The target is L-rhamnose mutarotase from Eubacteriales.

Target sequence: MRKYLCVIEIKPECRDEYIGIHNNPWREMLEAIRDAGYTNEALFYYKDQSIIYLECPDDTTHEECDARLRATDICKKWDVTVCPWFAAEPVMCEKIFDLNQQLEGELRAD

Starting minibinder sequence: LEGLSREEKVRVMMEWFKERSPEMLEALKEIVEEQGGSPDLFADILERLYEYYKRYPNSKGWH

Folding the sequences together gives this model.
Amino acid sequence: MRKYLCVIEIKPECRDEYIGIHNNPWREMLEAIRDAGYTNEALFYYKDQSIIYLECPDDTTHEECDARLRATDICKKWDVTVCPWFAAEPVMCEKIFDLNQQLEGELRAD
Amino acid sequence: LEGLSREEKVRVMMEWFKERSPEMLEALKEIVEEQGGSPDLFADILERLYEYYKRYPNSKGWH
């Protein structure tokens, strides 16, 4: 399972709107995320940041899943809804540690 | 956009977005229509999108 983290700075005045849309998300958007290839997604909110954890299968990447998702009409509608709440563009984090990858690497020379 | 009427601002911003992403304008029209089709709502969201993408022209949205 490939693991990714994205951080988005949210305008402080838009915090409740941002969190609220994720409490009652559009069903079609949830289905589009799964259909794009993501096997899991979880959001955490800390200070003025949305912290987005993503998983996809080892036979694909976030970039490929994201390209499939962005091609959908529902994702374009989602983007025009949520992007006005962003204080800065989203940032993909560098993964610096993965316990299971390290344990598997000790058994296999990766 | 200083000194322009609301209608003139909307026209300028729509022209900017048509060159960048006509699909985004269509998505915005659909969202606004689902919320009652208010011209004020359309103009408000369009302006926020314009300011965001002008500052971050290579940005993609996120979910």

Every structure and binding outcome described here is a computed prediction, not a measurement.

The first trial is I45R, in the binder's third helix, where isoleucine only grazes the target's V80 and P84. The substitution is predicted to stabilize the complex greatly, and the variant becomes the working design. R45 hydrogen-bonds to the backbone of V80, suggesting that its long polar side chain reaches a partner isoleucine cannot use.

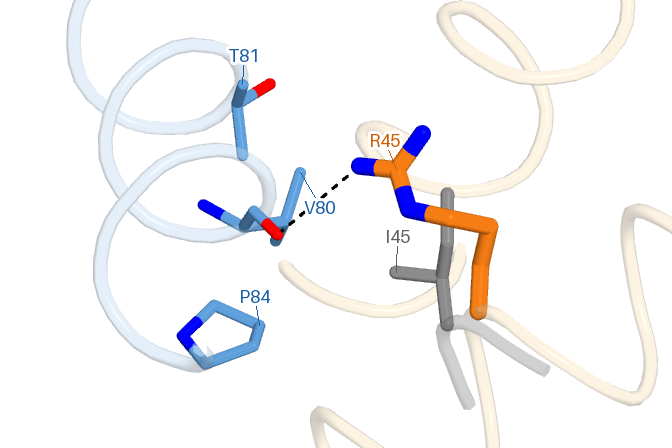
I45R near target V80, T81 and P84, with the old side chain gray, the new one orange and target residues blue. In every panel, a dashed line is a polar contact in that particular model; the discussion ignores those that don't recur across predictions.

Next comes Y52K+H63Y. Binder Y52 lies against target C83 and F86, while the terminal H63 contacts target Y38, I52, L54 and H62 and hydrogen-bonds to E41 and D66. The calculation strongly disfavors the pair, and it is dropped. The variant cannot be placed reliably on the target, so there are no contacts to show which change is responsible.

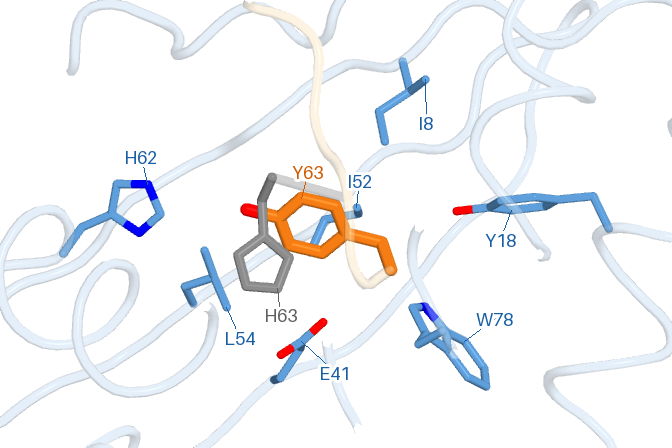
H63Y laid onto the earlier design's pose, among target E41, I52, L54 and H62.

A27R+R45M changes a second-helix alanine nestled against target K76, K77 and V80, along with the arginine bonded to V80. This variant comes out far behind in the prediction, with no dependable binding geometry. Arginine may crowd the alanine's site, and methionine cannot supply the side-chain hydrogen bond, so either could contribute.

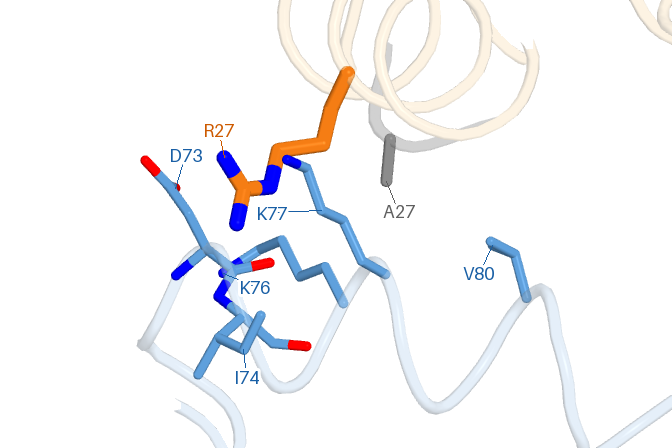
A27R laid onto the earlier design's pose, beside target K76, K77 and V80.

In M24L+Y52K, the methionine being replaced touches target V80, and the tyrosine touches C83 and F86. The modelled interaction gets weaker, so neither substitution is kept. L24 contacts target K76 and V80, while K52 retains the tyrosine's neighbors and adds a salt bridge to target E89. That bridge may not repay the loss of an aromatic ring, though the leucine could also be responsible.

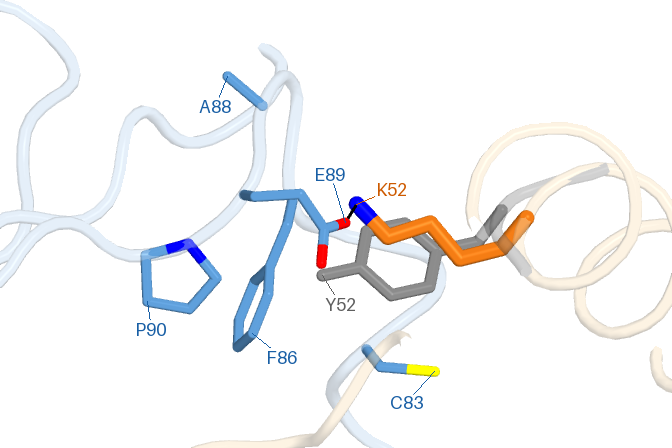
Y52K beside target C83, F86 and E89.

M24K alone replaces the same second-helix methionine beside target V80. It is favored by the calculation and joins the working design. Lysine still touches V80, while binder Y53 gains a hydrogen bond to target D79 and binder G61 a backbone bond to target R70. The benefit may come from this resettling, since the local contact does not explain it.

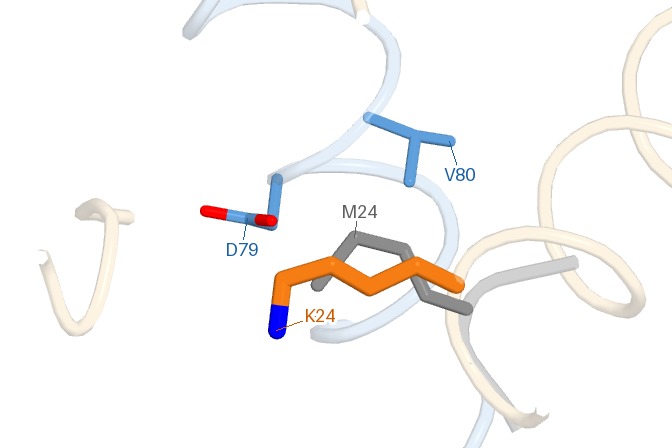
M24K near target D79 and V80.

I31V shortens a second-helix side chain that rests on target W26 and K77. The prediction is essentially unchanged, and isoleucine stays. Valine keeps K77 but loses W26, which suggests that the tryptophan contact contributes little.

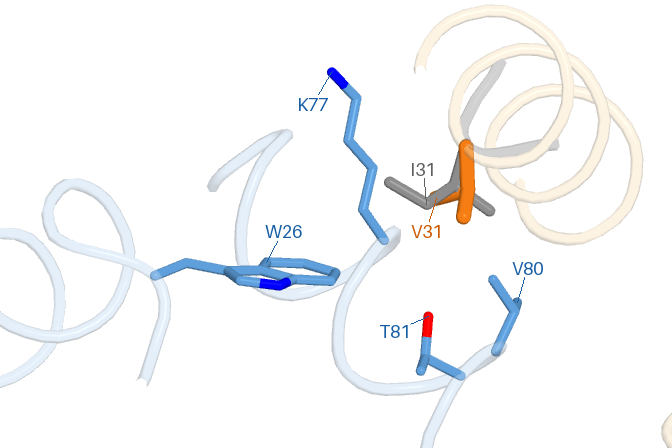
I31V with target W26, K77, V80 and T81.

L28G+Y52W removes a binder side chain touching target V80 and enlarges the ring against target C83 and F86. Together they are predicted to destabilize the complex severely. No trustworthy arrangement emerges. Glycine could loosen the second helix and tryptophan could be too bulky, but this trial cannot separate the two.

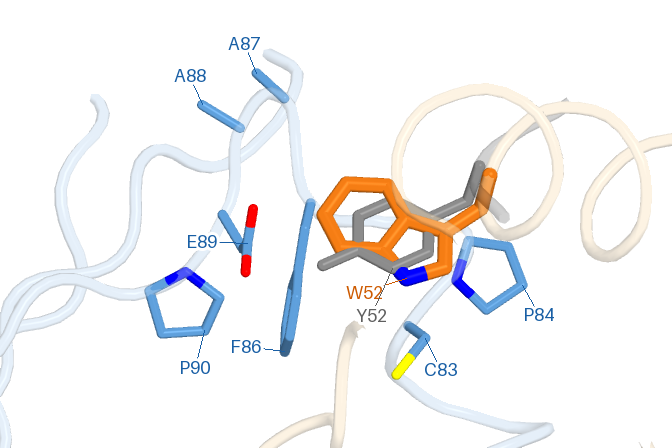
Y52W near target C83, P84 and F86.

R48W replaces a third-helix arginine that forms a salt bridge with target E17 and leans on P84. The variant comes out behind in the prediction. Tryptophan contacts target C14, P84 and W85, but this nonpolar packing probably fails to make up for the charge pair. The binder's tail also loses contact with target M29, L69 and M92.

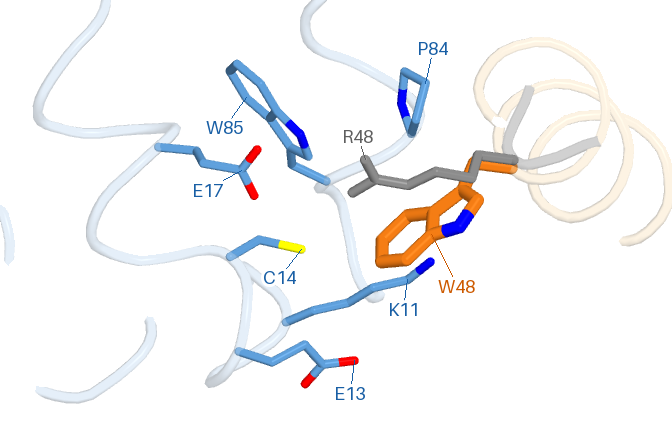
R48W among target C14, E17, P84 and W85.

E30Q+W62M alters two regions. Binder E30 forms a salt bridge with target K77. In the tail, W62 fills a largely hydrophobic pocket of target C6, I8, I52, L54, H62, F86, P90 and M92, and makes a backbone hydrogen bond to D79. The modelled interaction gets stronger, and both substitutions enter the working design.

Q30 still touches K77 without the salt bridge, and M62 contacts just C6, I8, I52 and P90. Binder H63 gains a backbone hydrogen bond to target H22 and packing against E41. Flexible methionine may let its neighbor settle better, although neither substitution can be credited alone.

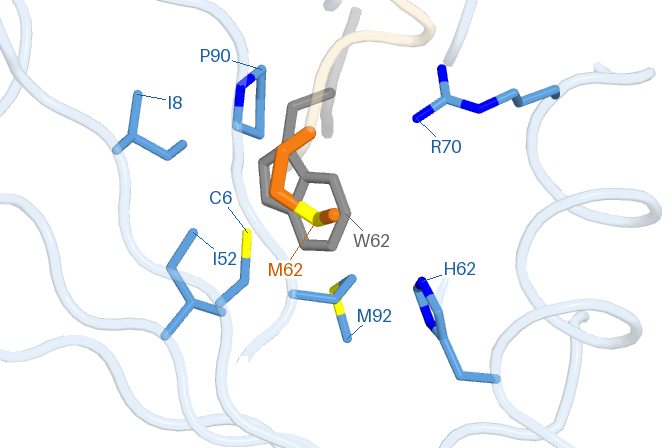
W62M among target C6, I8, I52 and P90.

In L28M+K60W, the outgoing leucine touches target V80, and the tail lysine lies along target R70 with a backbone hydrogen bond to it. The calculation heavily disfavors this combination. Both new side chains keep those neighbors, but binder positions 60 and 61 lose their backbone bonds to R70, and R45 loses the hydrogen bond it now makes to target T81. These losses plausibly account for the result.

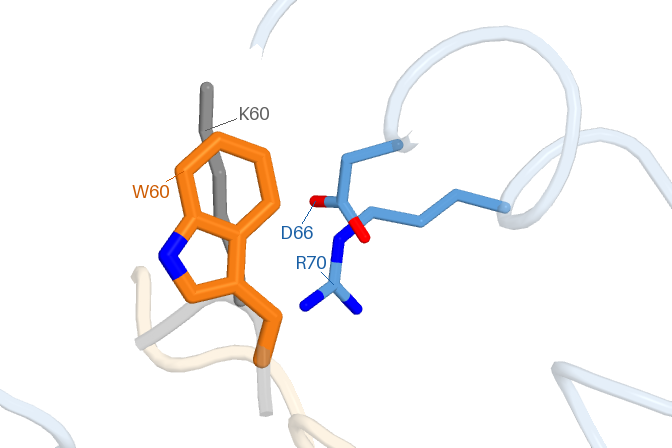
K60W beside target D66 and R70.

Q30W puts a large aromatic group where the binder's glutamine meets target K77. The modelled interaction becomes much weaker, and glutamine stays. The binder's placement is too uncertain to interpret, though this site may suit a flexible polar side chain better than a rigid ring.

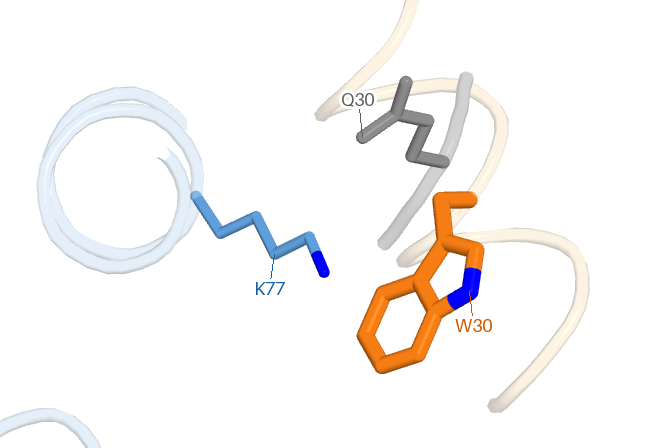
Q30W next to target K77.

K9R+M62F changes a first-helix lysine with no lasting target contact and the methionine touching target C6, I8, I52 and P90. The variant comes out about level in the prediction and is not adopted. R9 likewise finds no regular partner, while F62 additionally reaches target L54, H62 and M92. The pocket seems to accept either hydrophobic residue, with no evident reward for extra contact.

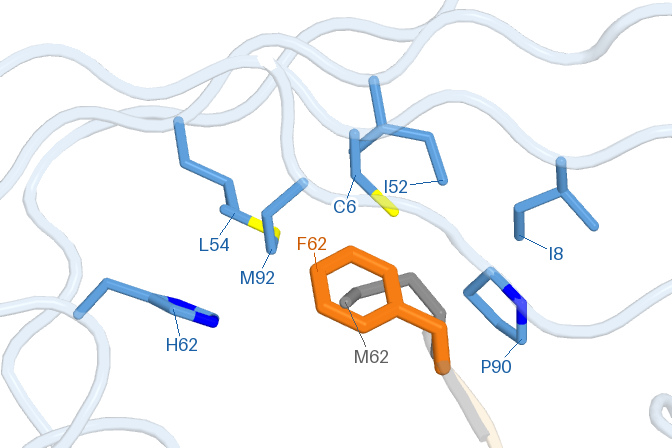
M62F among target C6, I8, I52, L54 and M92.

L28H exchanges the binder leucine against target V80 for a polar ring. It is predicted to destabilize the complex. Histidine scarcely reaches V80, and binder R45 loses its bond to target T81. Leucine is probably the better match for the valine's nonpolar surface.

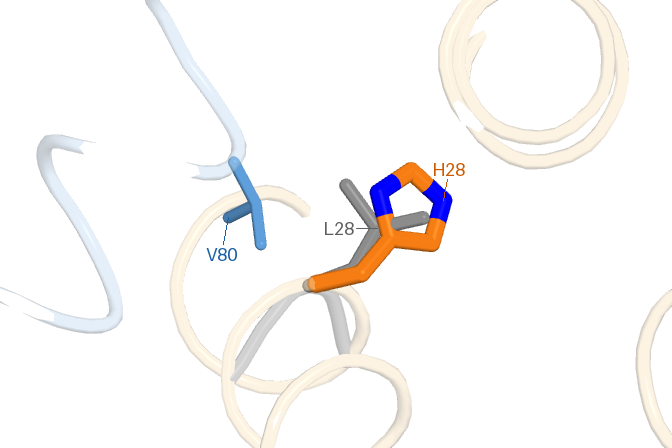
L28H beside target V80.

K24L+A27V alters two binder residues facing target V80, with the alanine also touching K76 and K77. The pair falls far behind the working design in the prediction. V27 keeps the alanine's neighbors, but L24 only brushes V80, binder I31 loses target W26, and R45 loses its bond to target T81. Branched valine may shift the helix, though giving up the favored lysine could matter too.

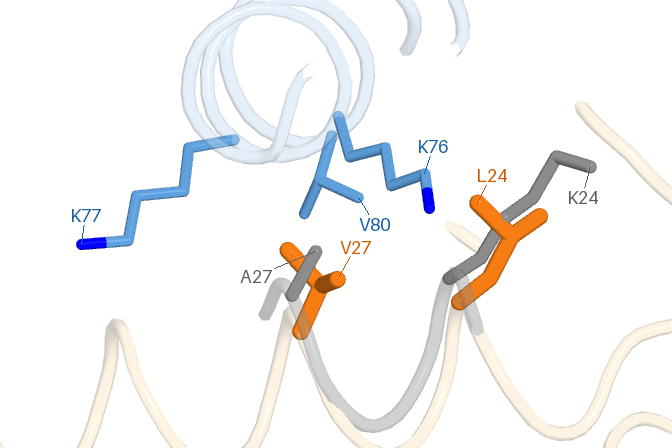
A27V and K24L near target K76, K77 and V80.

K60R preserves the positive charge of the binder residue lying along target R70. The calculation shows no real preference, so lysine stays. Arginine retains the backbone bond and adds a salt bridge to target D66, but its charge sits close to that of R70. Attraction and repulsion may roughly cancel.

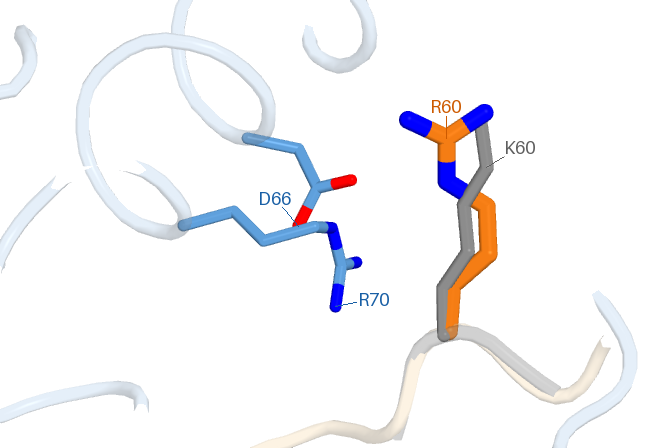
K60R with target D66 and R70.

M62R introduces a charge where the binder's methionine meets target C6, I8, I52 and P90. A large destabilization is predicted. Arginine forms a salt bridge with target E41 and touches I8, L43 and F86, while binder H63 loses packing against target I33 and E41. The charged group probably suits the hydrophobic pocket poorly and competes with H63 for the glutamate.

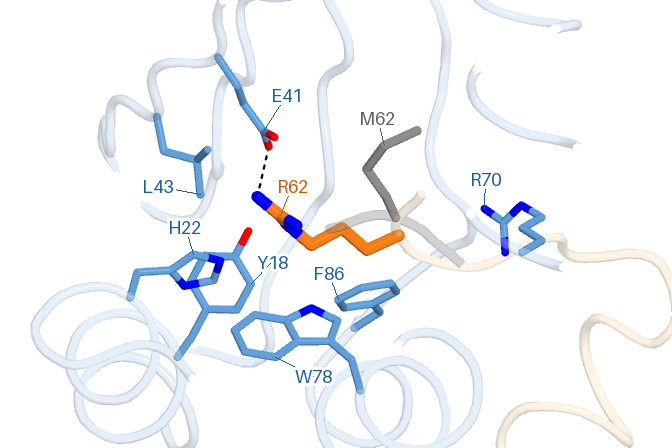
M62R near target E41, L43 and F86.

M62H places histidine at the same pocket-facing position. The modelled interaction weakens, and methionine is retained. The new residue hydrogen-bonds to target D66, makes a backbone bond to D79 and lies against R70, C75 and D79. Binder H63 loses packing against target I33, Y38 and E41. The likely cost is a vacated pocket and a disturbed neighbor.

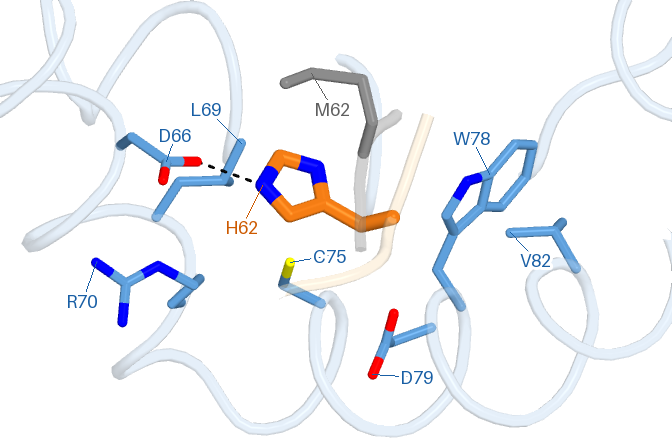
M62H near target D66, R70, C75 and D79.

The best design overall carries M24K+E30Q+I45R+W62M and comes out far ahead of the start in the prediction, with a confidently modelled interface.

Final sequence: LEGLSREEKVRVMMEWFKERSPEKLEALKQIVEEQGGSPDLFADRLERLYEYYKRYPNSKGMH

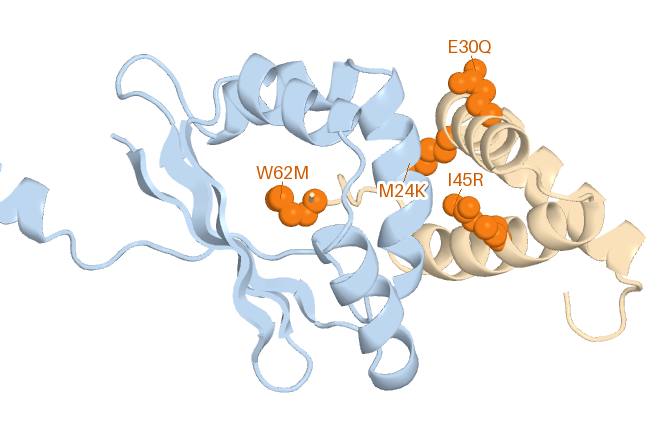
The final complex, with the target pale blue, the binder pale orange and side chains that differ from the start as orange spheres.

The predictions favor a binder that sets two helices against the target's K76 to P84 stretch and tucks its tail into the nearby pocket. On the binder's second helix, they favor lysine at 24 and nonpolar leucine at 28 against target V80, with glutamine at 30 beside K77. Small alanine appears to suit 27, although it is only varied in pairs. On the third helix, they favor arginine at 45 for hydrogen bonding to target V80 or T81, and at 48 for pairing with target E17. Binder Y52 covers target C83 and F86, again with only paired evidence.

In the tail, the favored pattern is backbone bonding from positions 60 and 61 to target R70, a hydrophobic methionine or phenylalanine at 62, and room for H63 to bond with target H22 and E41. The calculations argue against arginine or histidine at 62, histidine at 28, and tryptophan at 30 or 48. They also suggest avoiding new contacts that come at the expense of existing hydrogen bonds or the tail's fit in the pocket.